# Mutating a minibinder against a Paraglaciecola DUF3718 protein

The target was a DUF3718 domain-containing protein from Paraglaciecola.

Target sequence: MKKIIIGSIITAGILLTGSAQAKYIDKNTEANLVKICEAIKSNSRIRLNLAIEDSGITAKAVSKGLVCNGYDPVTFAIINKAQNTAKFMARKGNVDYEALLAKL

Starting minibinder: SEFERLQEKFAKLVLDKYDRIKKYLGEDKADSLYASVLKAKSEDDLNKVAEKYTEYMEIVEEKEEAEQ

The two are predicted to dock like this:
């Protein structure tokens, strides 16, 4: 018996420097970005490290450009109550985690 | 198991970075990190090792950039 959980969909993209638009990307790259977003939501540092490594994208580039369901990685982690991955992404993006948390 | 898959992938990742960690942080830290992955008994253990891995790689990358 297969188990199918419907209603959890994550979309991912990459923002261009200096613009708020997602770049068109191929399906393989999109799948890797979705896996990174899923790892962020999971609150597991190890899953996140492995997803980033598997993607071939640097953690710095992910922190600066990744969009998960329309949010930057740190905000996406916070709204999913994923404190460990939020701090990881904030550190990689040189984001003041406490200041961002206070504004949310 | 899912834990064993995560542990195996992480061990391979640490081995892939081993020479760079050893070069900038020393053999003791590189060996200790790898040993910690192998000794892990849970995903929580792996997450603690991953925190250390992240700290080490940040130092390594900073030093590599400084040498360029």
């Amino acid at each position: 018996m297969k188990k199918i959980i419907i209603g959890s969909i994550i979309t991912a993209g990459i923002l261009l420097t200096g613009s708020a638009q997602a770049k068109y990307i191929d399906k393989n790259t999109e799948a890797n970005l979705v896996k990174i977003c899923e790892a962020i939501k999971s609150n597991s540092r190890i899953r996140l490290n492995l997803a980033i490594e598997d993607s071939g994208i640097t953690a710095k580039a992910v922190s600066k450009g990744l969009v998960c369901n329309g949010y930057d990685p740190v905000t996406f982690a916070i709204i999913n109550k994923a404190q460990n991955t939020a701090k990881f992404m904030a550190r990689k993006g040189n984001v003041d985690y406490e200041a961002l948390l206070a504004k949310l | 198991s899912e834990f064993e898959r995560l542990q195996e992938k992480f061990a391979k990742l640490v081995l892939d970075k081993y020479d760079r960690i050893k070069k900038y942080l020393g053999e003791d830290k590189a060996d200790s990190l790898y040993a910690s992955v192998l000794k892990a008994k849970s995903e929580d253990d792996l997450n603690k090792v991953a925190e250390k891995y992240t700290e080490y790689m940040e130092i390594v990358e900073e030093k590599e950039e400084a040498e360029q």

All structures and changes in binding described here were computed predictions, and none was measured.

## Step 1: L13K and A50Q

The L13K and A50Q mutations severely compromised predicted affinity, and the starting design remained the baseline. Binder L13, in helix 1, had rested against target E53, and A50, in helix 3, against target R45 and I46. The variant could not be placed reliably. Glutamine may have crowded a close-fitting spot, but its effect was not separated from that of lysine.

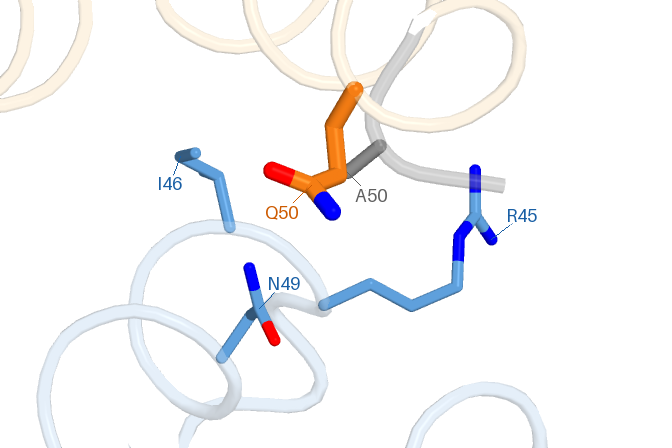
A50Q beside target R45, I46 and N49, with the old side chain gray, the new one orange and target residues blue. In every panel, a dashed line is a polar contact in that particular model; a bond that most other predictions lack is treated as absent in the text.

## Step 2: V49L and K52I

Here V49L and K52I raised predicted binding sharply, and the pair became the baseline. Neither helix 3 position held a steady target contact before or after. Elsewhere, binder T54 gained a hydrogen bond to target R45, while binder E51 stopped packing against that arginine. The new hydrophobic side chains may have adjusted how the helix sat, an indirect effect attributable to neither mutation alone.

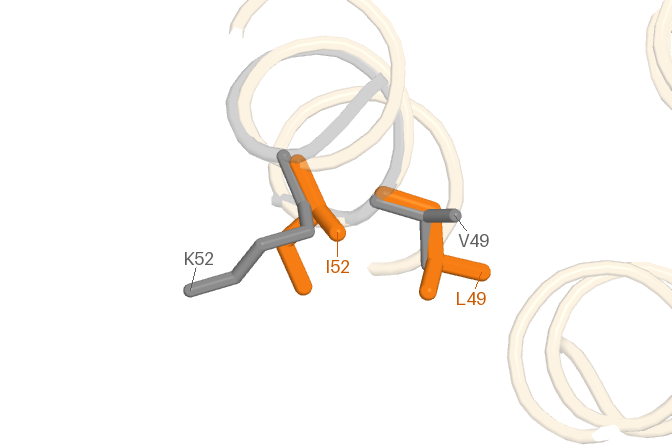
V49L and K52I, with no target residue near enough to draw.

## Step 3: E58R

With E58R in place, the target was predicted to be engaged far worse than by the baseline. Binder E58, in helix 3, had formed salt bridges with target R91 and K92. Arginine gave no dependable binding geometry, plausibly because it turned attraction to two positive side chains into repulsion. Glutamate was retained.

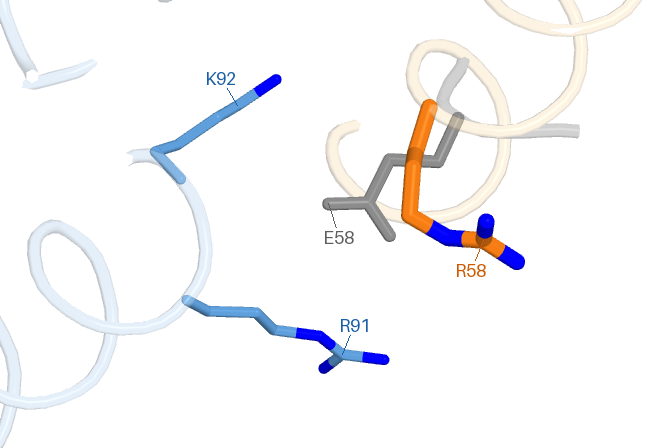
E58R with target R91 and K92.

## Step 4: E58W

The E58W variant showed much poorer predicted binding and was dropped. Tryptophan lay against target K92 but lost both of glutamate's salt bridges. Binder E55 gained a bridge to target R91, and at target R45 the packing from binder E51 returned as the hydrogen bond from binder T54 disappeared. These new contacts apparently could not replace a negative charge at position 58.

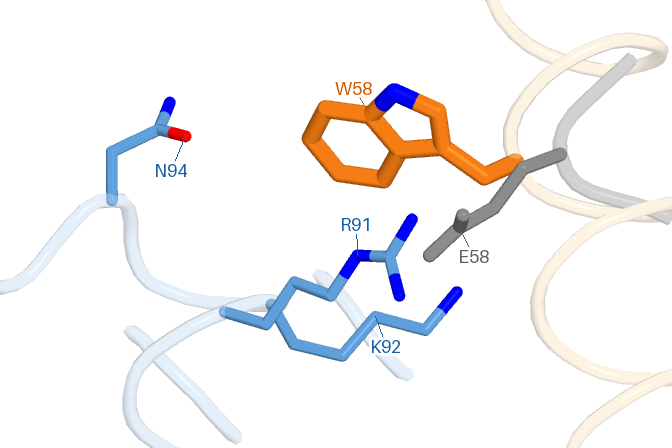
E58W with target R91, K92 and N94.

## Step 5: F10I

The F10I variant's modelled engagement with the target faded sharply, leaving the baseline unchanged. Binder F10, in helix 1, had packed against target I46, whereas isoleucine yielded no convincing complex. Although still hydrophobic, the shorter, branched side chain probably failed to fill the space occupied by the ring.

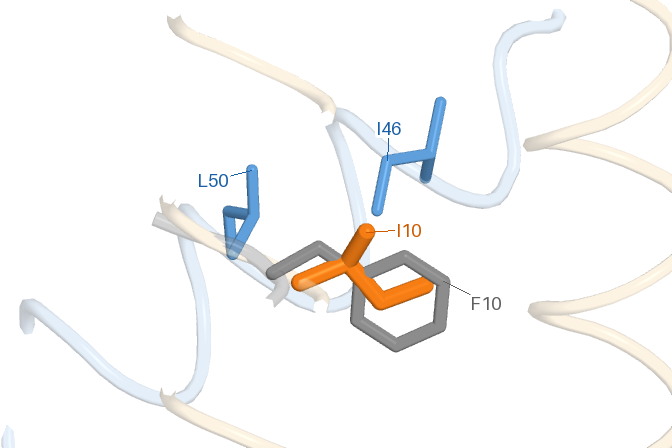
F10I with target I46 and L50.

## Step 6: E51S and E58D

The E51S and E58D variant lost predicted affinity and was not kept. In helix 3, binder S51 formed a hydrogen bond to target R45, which E51 had only grazed, and binder D58 preserved the salt bridges to target R91 and K92. These contacts did not explain the decline. Aspartate's shorter reach or the charge lost at position 51 may have contributed.

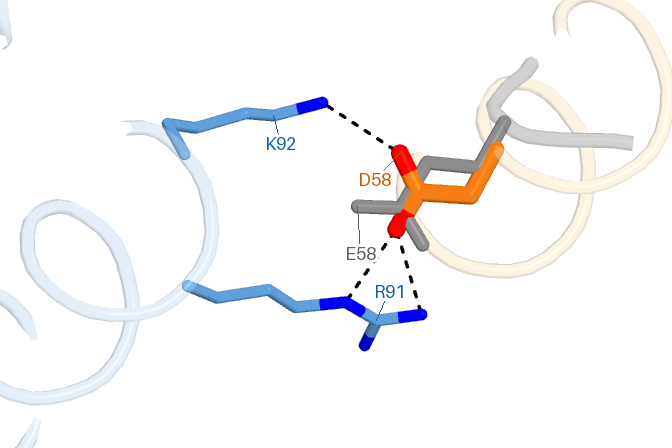
E58D with target R91 and K92.

## Step 7: K17I and N47D

The K17I and N47D mutations badly compromised computed affinity and were discarded. Binder K17, in helix 1, had formed a salt bridge with target E53. Binder N47, in helix 3, had hydrogen-bonded to target S44 and the backbone of target R45 and I46. No trustworthy arrangement emerged for the variant. Isoleucine removed a charge and aspartate removed a hydrogen-bond donor, so either could have mattered.

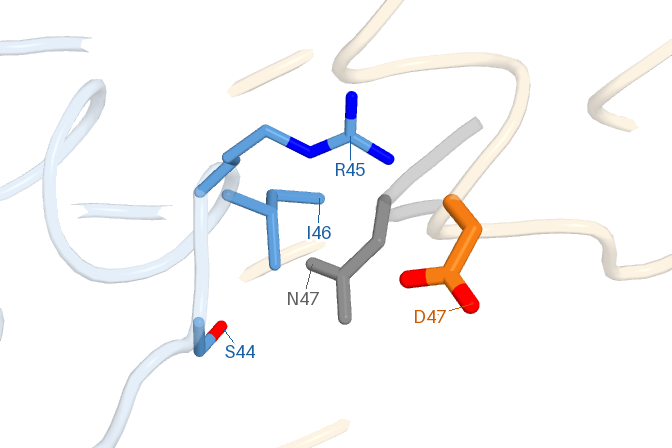
N47D with target S44, R45 and I46.

## Step 8: L46K

Here L46K lowered predicted binding steeply, so leucine stayed. Binder L46, in helix 3, had joined F10 in covering target I46, and with lysine the binder's placement became uncertain. Burying a charge against that hydrophobic side chain was a likely cost.

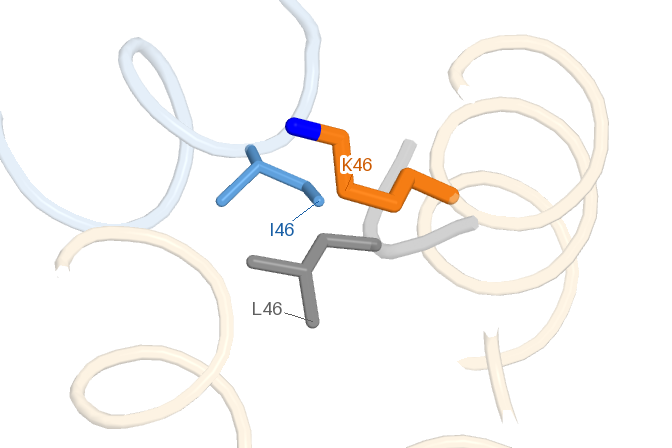
L46K with target I46.

## Step 9: D16K and E65A

With D16K and E65A in place, the target was predicted to be engaged better than by the baseline, and both were carried forward. Binder D16, in helix 1, had lacked a steady contact, but K16 formed a salt bridge with target E53. Binder L13 also gained packing against target L50. Position 65, in helix 3, made no lasting contact in either form. The added charge pairing was a plausible explanation, although D16K was not tested alone.

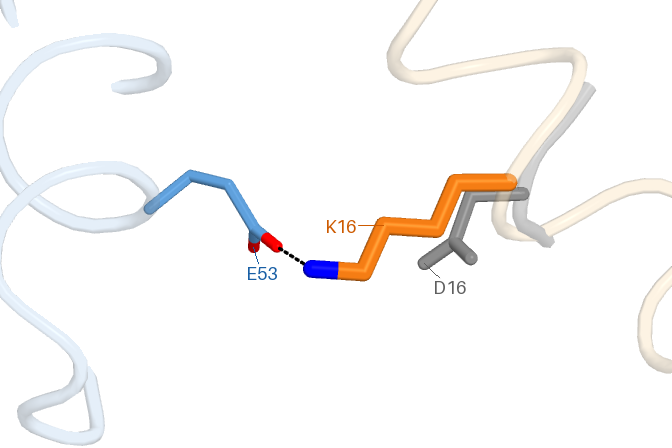
D16K with target E53.

## Step 10: A30P

The A30P variant showed better predicted binding and became the baseline. Neither alanine nor proline at this helix 2 position touched the target consistently. Binder N47 gained packing against target S44, while binder E43 lost its packing against target I46. That exchange did not clearly explain the gain. Proline restricts the backbone and may have favored a suitable arrangement of the helices.

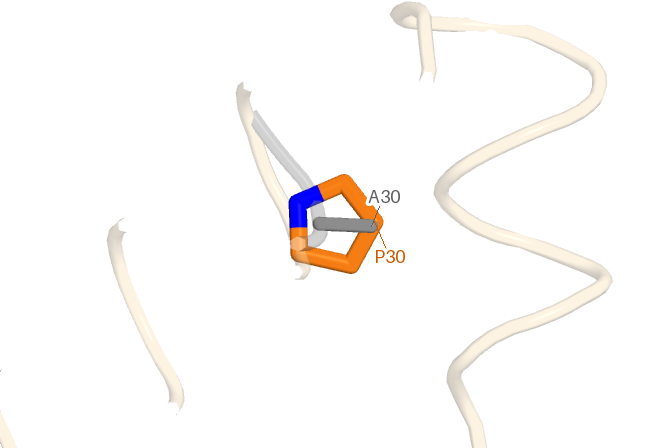
A30P, with no target residue near enough to draw.

## Step 11: F10I and L46V

The F10I and L46V variant's expected engagement faded markedly, and the baseline stood. Both original side chains had pressed against target I46, and the smaller pair gave no reliable complex. Thinner hydrophobic cover was a reasonable inference, but F10I had already been damaging alone, so valine's contribution remained unknown.

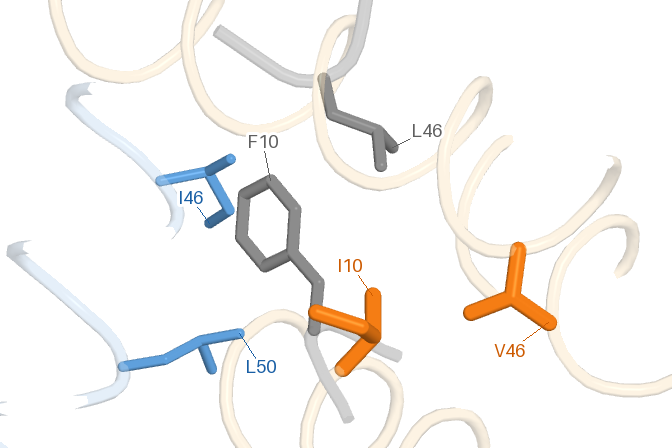
F10I and L46V with target I46 and L50.

## Step 12: F10W and T54Y

The F10W and T54Y variant lost much of its predicted affinity and was set aside. Binder F10 had contacted target I46. Binder T54, in helix 3, had hydrogen-bonded to target R45 and N49 while leaning on target F88. The variant's position on the target was unresolved. Either larger ring could have caused crowding, and tyrosine would have held its hydroxyl much farther out than threonine.

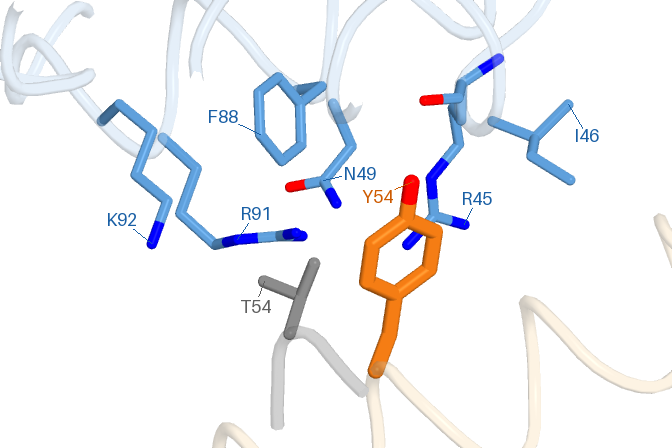
T54Y with target R45, I46, N49, F88, R91 and K92.

## Step 13: K9W and N47S

The K9W and N47S mutations heavily compromised modelled affinity, and neither was kept. Binder K9, in helix 1, had laid its chain along target L50 and paired its charge with target D54. No credible bound structure emerged. Tryptophan could not supply that charge, and serine may have been too short to reproduce the hydrogen bonds of binder N47.

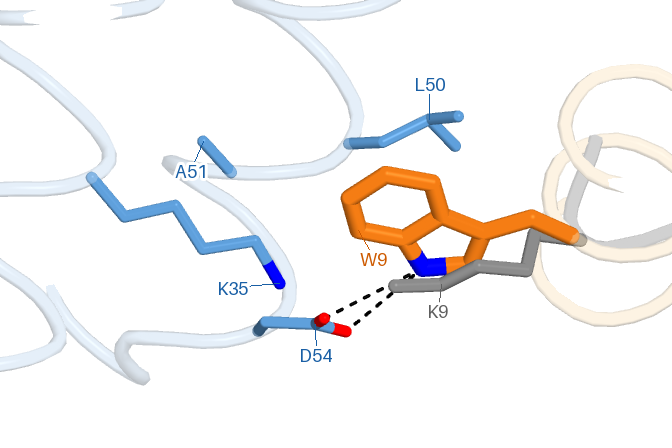
K9W with target K35, L50, A51 and D54.

## Step 14: F10Y and A50V

Here F10Y and A50V lowered predicted binding, and the baseline held. Both positions kept their old partners, while binder Y10 added packing against target L50 and a hydrogen bond to target N49, and binder V50 reached target N49 and F88. More packing appeared nearby, but binder N47 lost its hydrogen bond and packing with target S44, and binder K16 lost its bridge to target E53. The extra bulk may have shifted the helices away from more valuable polar contacts.

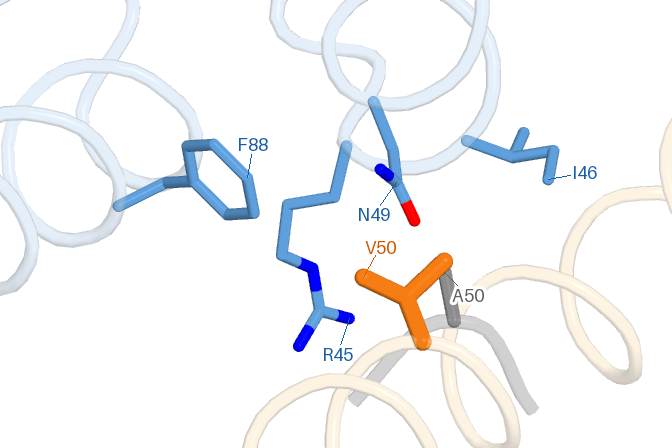
A50V with target R45, I46, N49 and F88.

## Step 15: F10Y and E43N

With F10Y and E43N in place, computed engagement was far worse than the baseline's, and the pair was dropped. Binder E43, in helix 3, had hydrogen-bonded to target S44 and formed a salt bridge with target R47. The variant could not be positioned with confidence. Tyrosine had still reached target I46 in step 14, which cast suspicion on the lost charge without isolating it.

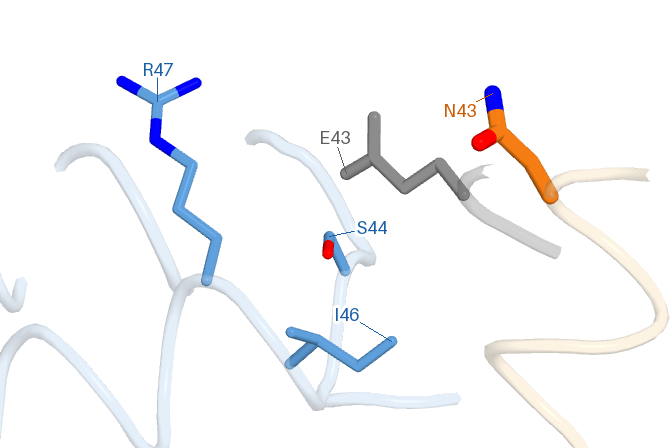
E43N with target S44, I46 and R47.

## Step 16: N47L and E55D

The N47L and E55D variant showed far poorer predicted binding and was discarded. Its binding geometry was uncertain. Binder E55, in helix 3, had only brushed target R91, whereas binder N47 had hydrogen-bonded to target S44, R45 and I46. Leucine, similar in size to asparagine but without its polar amide, seemed the likelier cause.

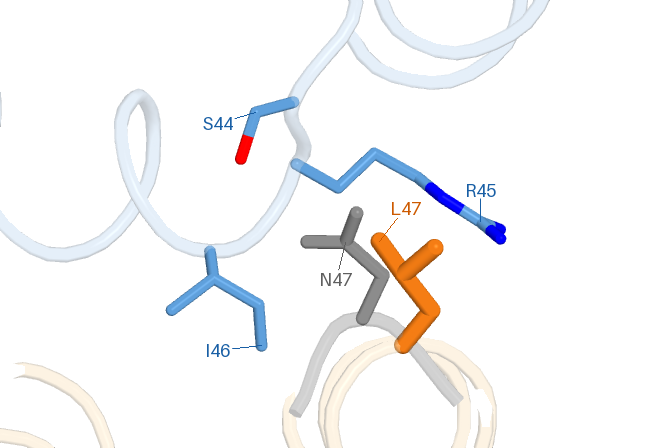
N47L with target S44, R45 and I46.

## Step 17: K17R and N47F

The K17R and N47F variant's predicted engagement fell away steeply, so neither mutation was adopted. No well-defined complex was obtained. Arginine retained the charge that binder K17 had offered target E53, while phenylalanine could not form the hydrogen bonds of binder N47. The latter change probably mattered more.

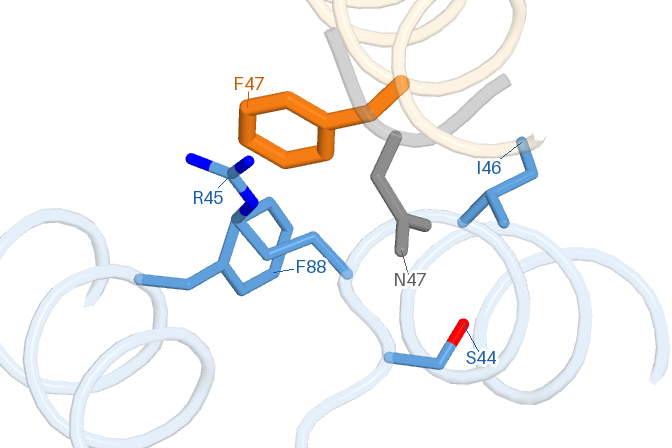
N47F with target S44, R45, I46 and F88.

## Step 18: N47Y

The N47Y variant lost a great deal of predicted affinity, and asparagine stayed. Tyrosine left the binder without a reliable placement. This single mutation showed that position 47 was sensitive in its own right. Like the paired substitutions, it suggested that a compact amide best suited target S44 and the adjoining backbone.

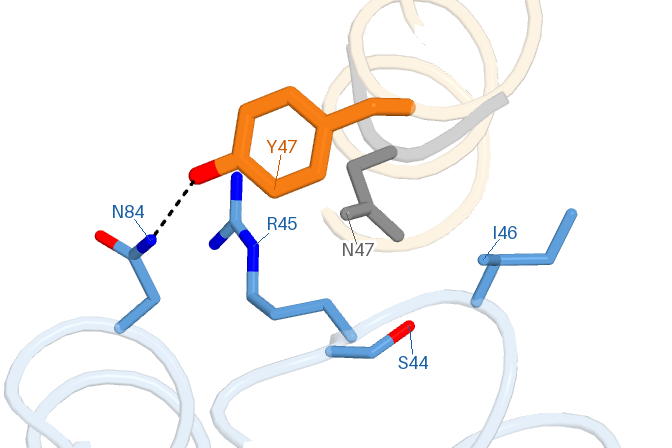
N47Y with target S44, R45, I46 and N84.

## Step 19: K17D

The K17D mutation left predicted affinity about the same, and the baseline was retained. Aspartate gave up the salt bridge to target E53 and found no steady partner. Binder L13 lost its packing against target L50, while binder E43 regained contact with target I46. The bridge appeared dispensable, perhaps because binder K16 also paired with target E53.

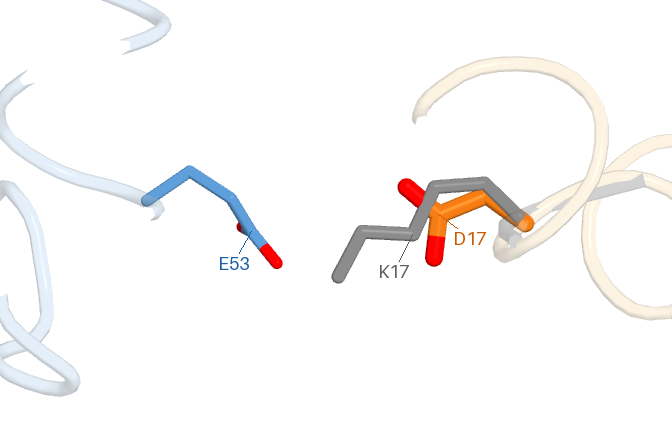
K17D with target E53.

## The resulting design

The best design carried D16K, A30P, V49L, K52I and E65A. It was predicted to bind far better than the start, with a confidently modelled interface.

Final sequence: SEFERLQEKFAKLVLKKYDRIKKYLGEDKPDSLYASVLKAKSEDDLNKLAEIYTEYMEIVEEKEAAEQ

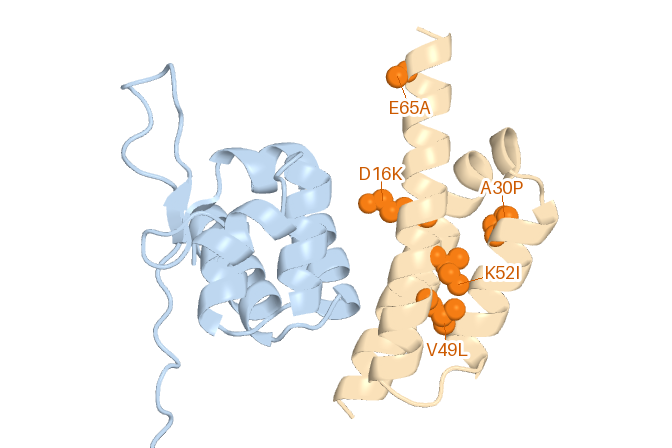
The final complex, with the target pale blue, the binder pale orange and side chains that differ from the start as orange spheres.

## What this target wanted from a binder

The predictions favored hydrophobic cover for target I46, supplied by phenylalanine at binder position 10 and leucine at 46. They also favored asparagine at binder position 47 for hydrogen bonds to target S44 and the neighboring backbone. Compact residues at binder A50 and T54 appeared preferable, although both were changed only in pairs.

Around this center, the favored charges complemented the target. Binder E2 and E43 faced target R47, binder E58 faced target R91 and K92, and binder K9 and K16 faced target D54 and E53, respectively. Binder K17 tolerated charge reversal with K16 present.

The predictions disfavored isoleucine at binder position 10, lysine at 46, replacement of the amide at 47 and loss of the negative charge at 58. Extra contacts from bulkier side chains did not ensure better predicted binding. Every predicted gain left the established interface residues in place and mutated positions that had lacked a steady target contact.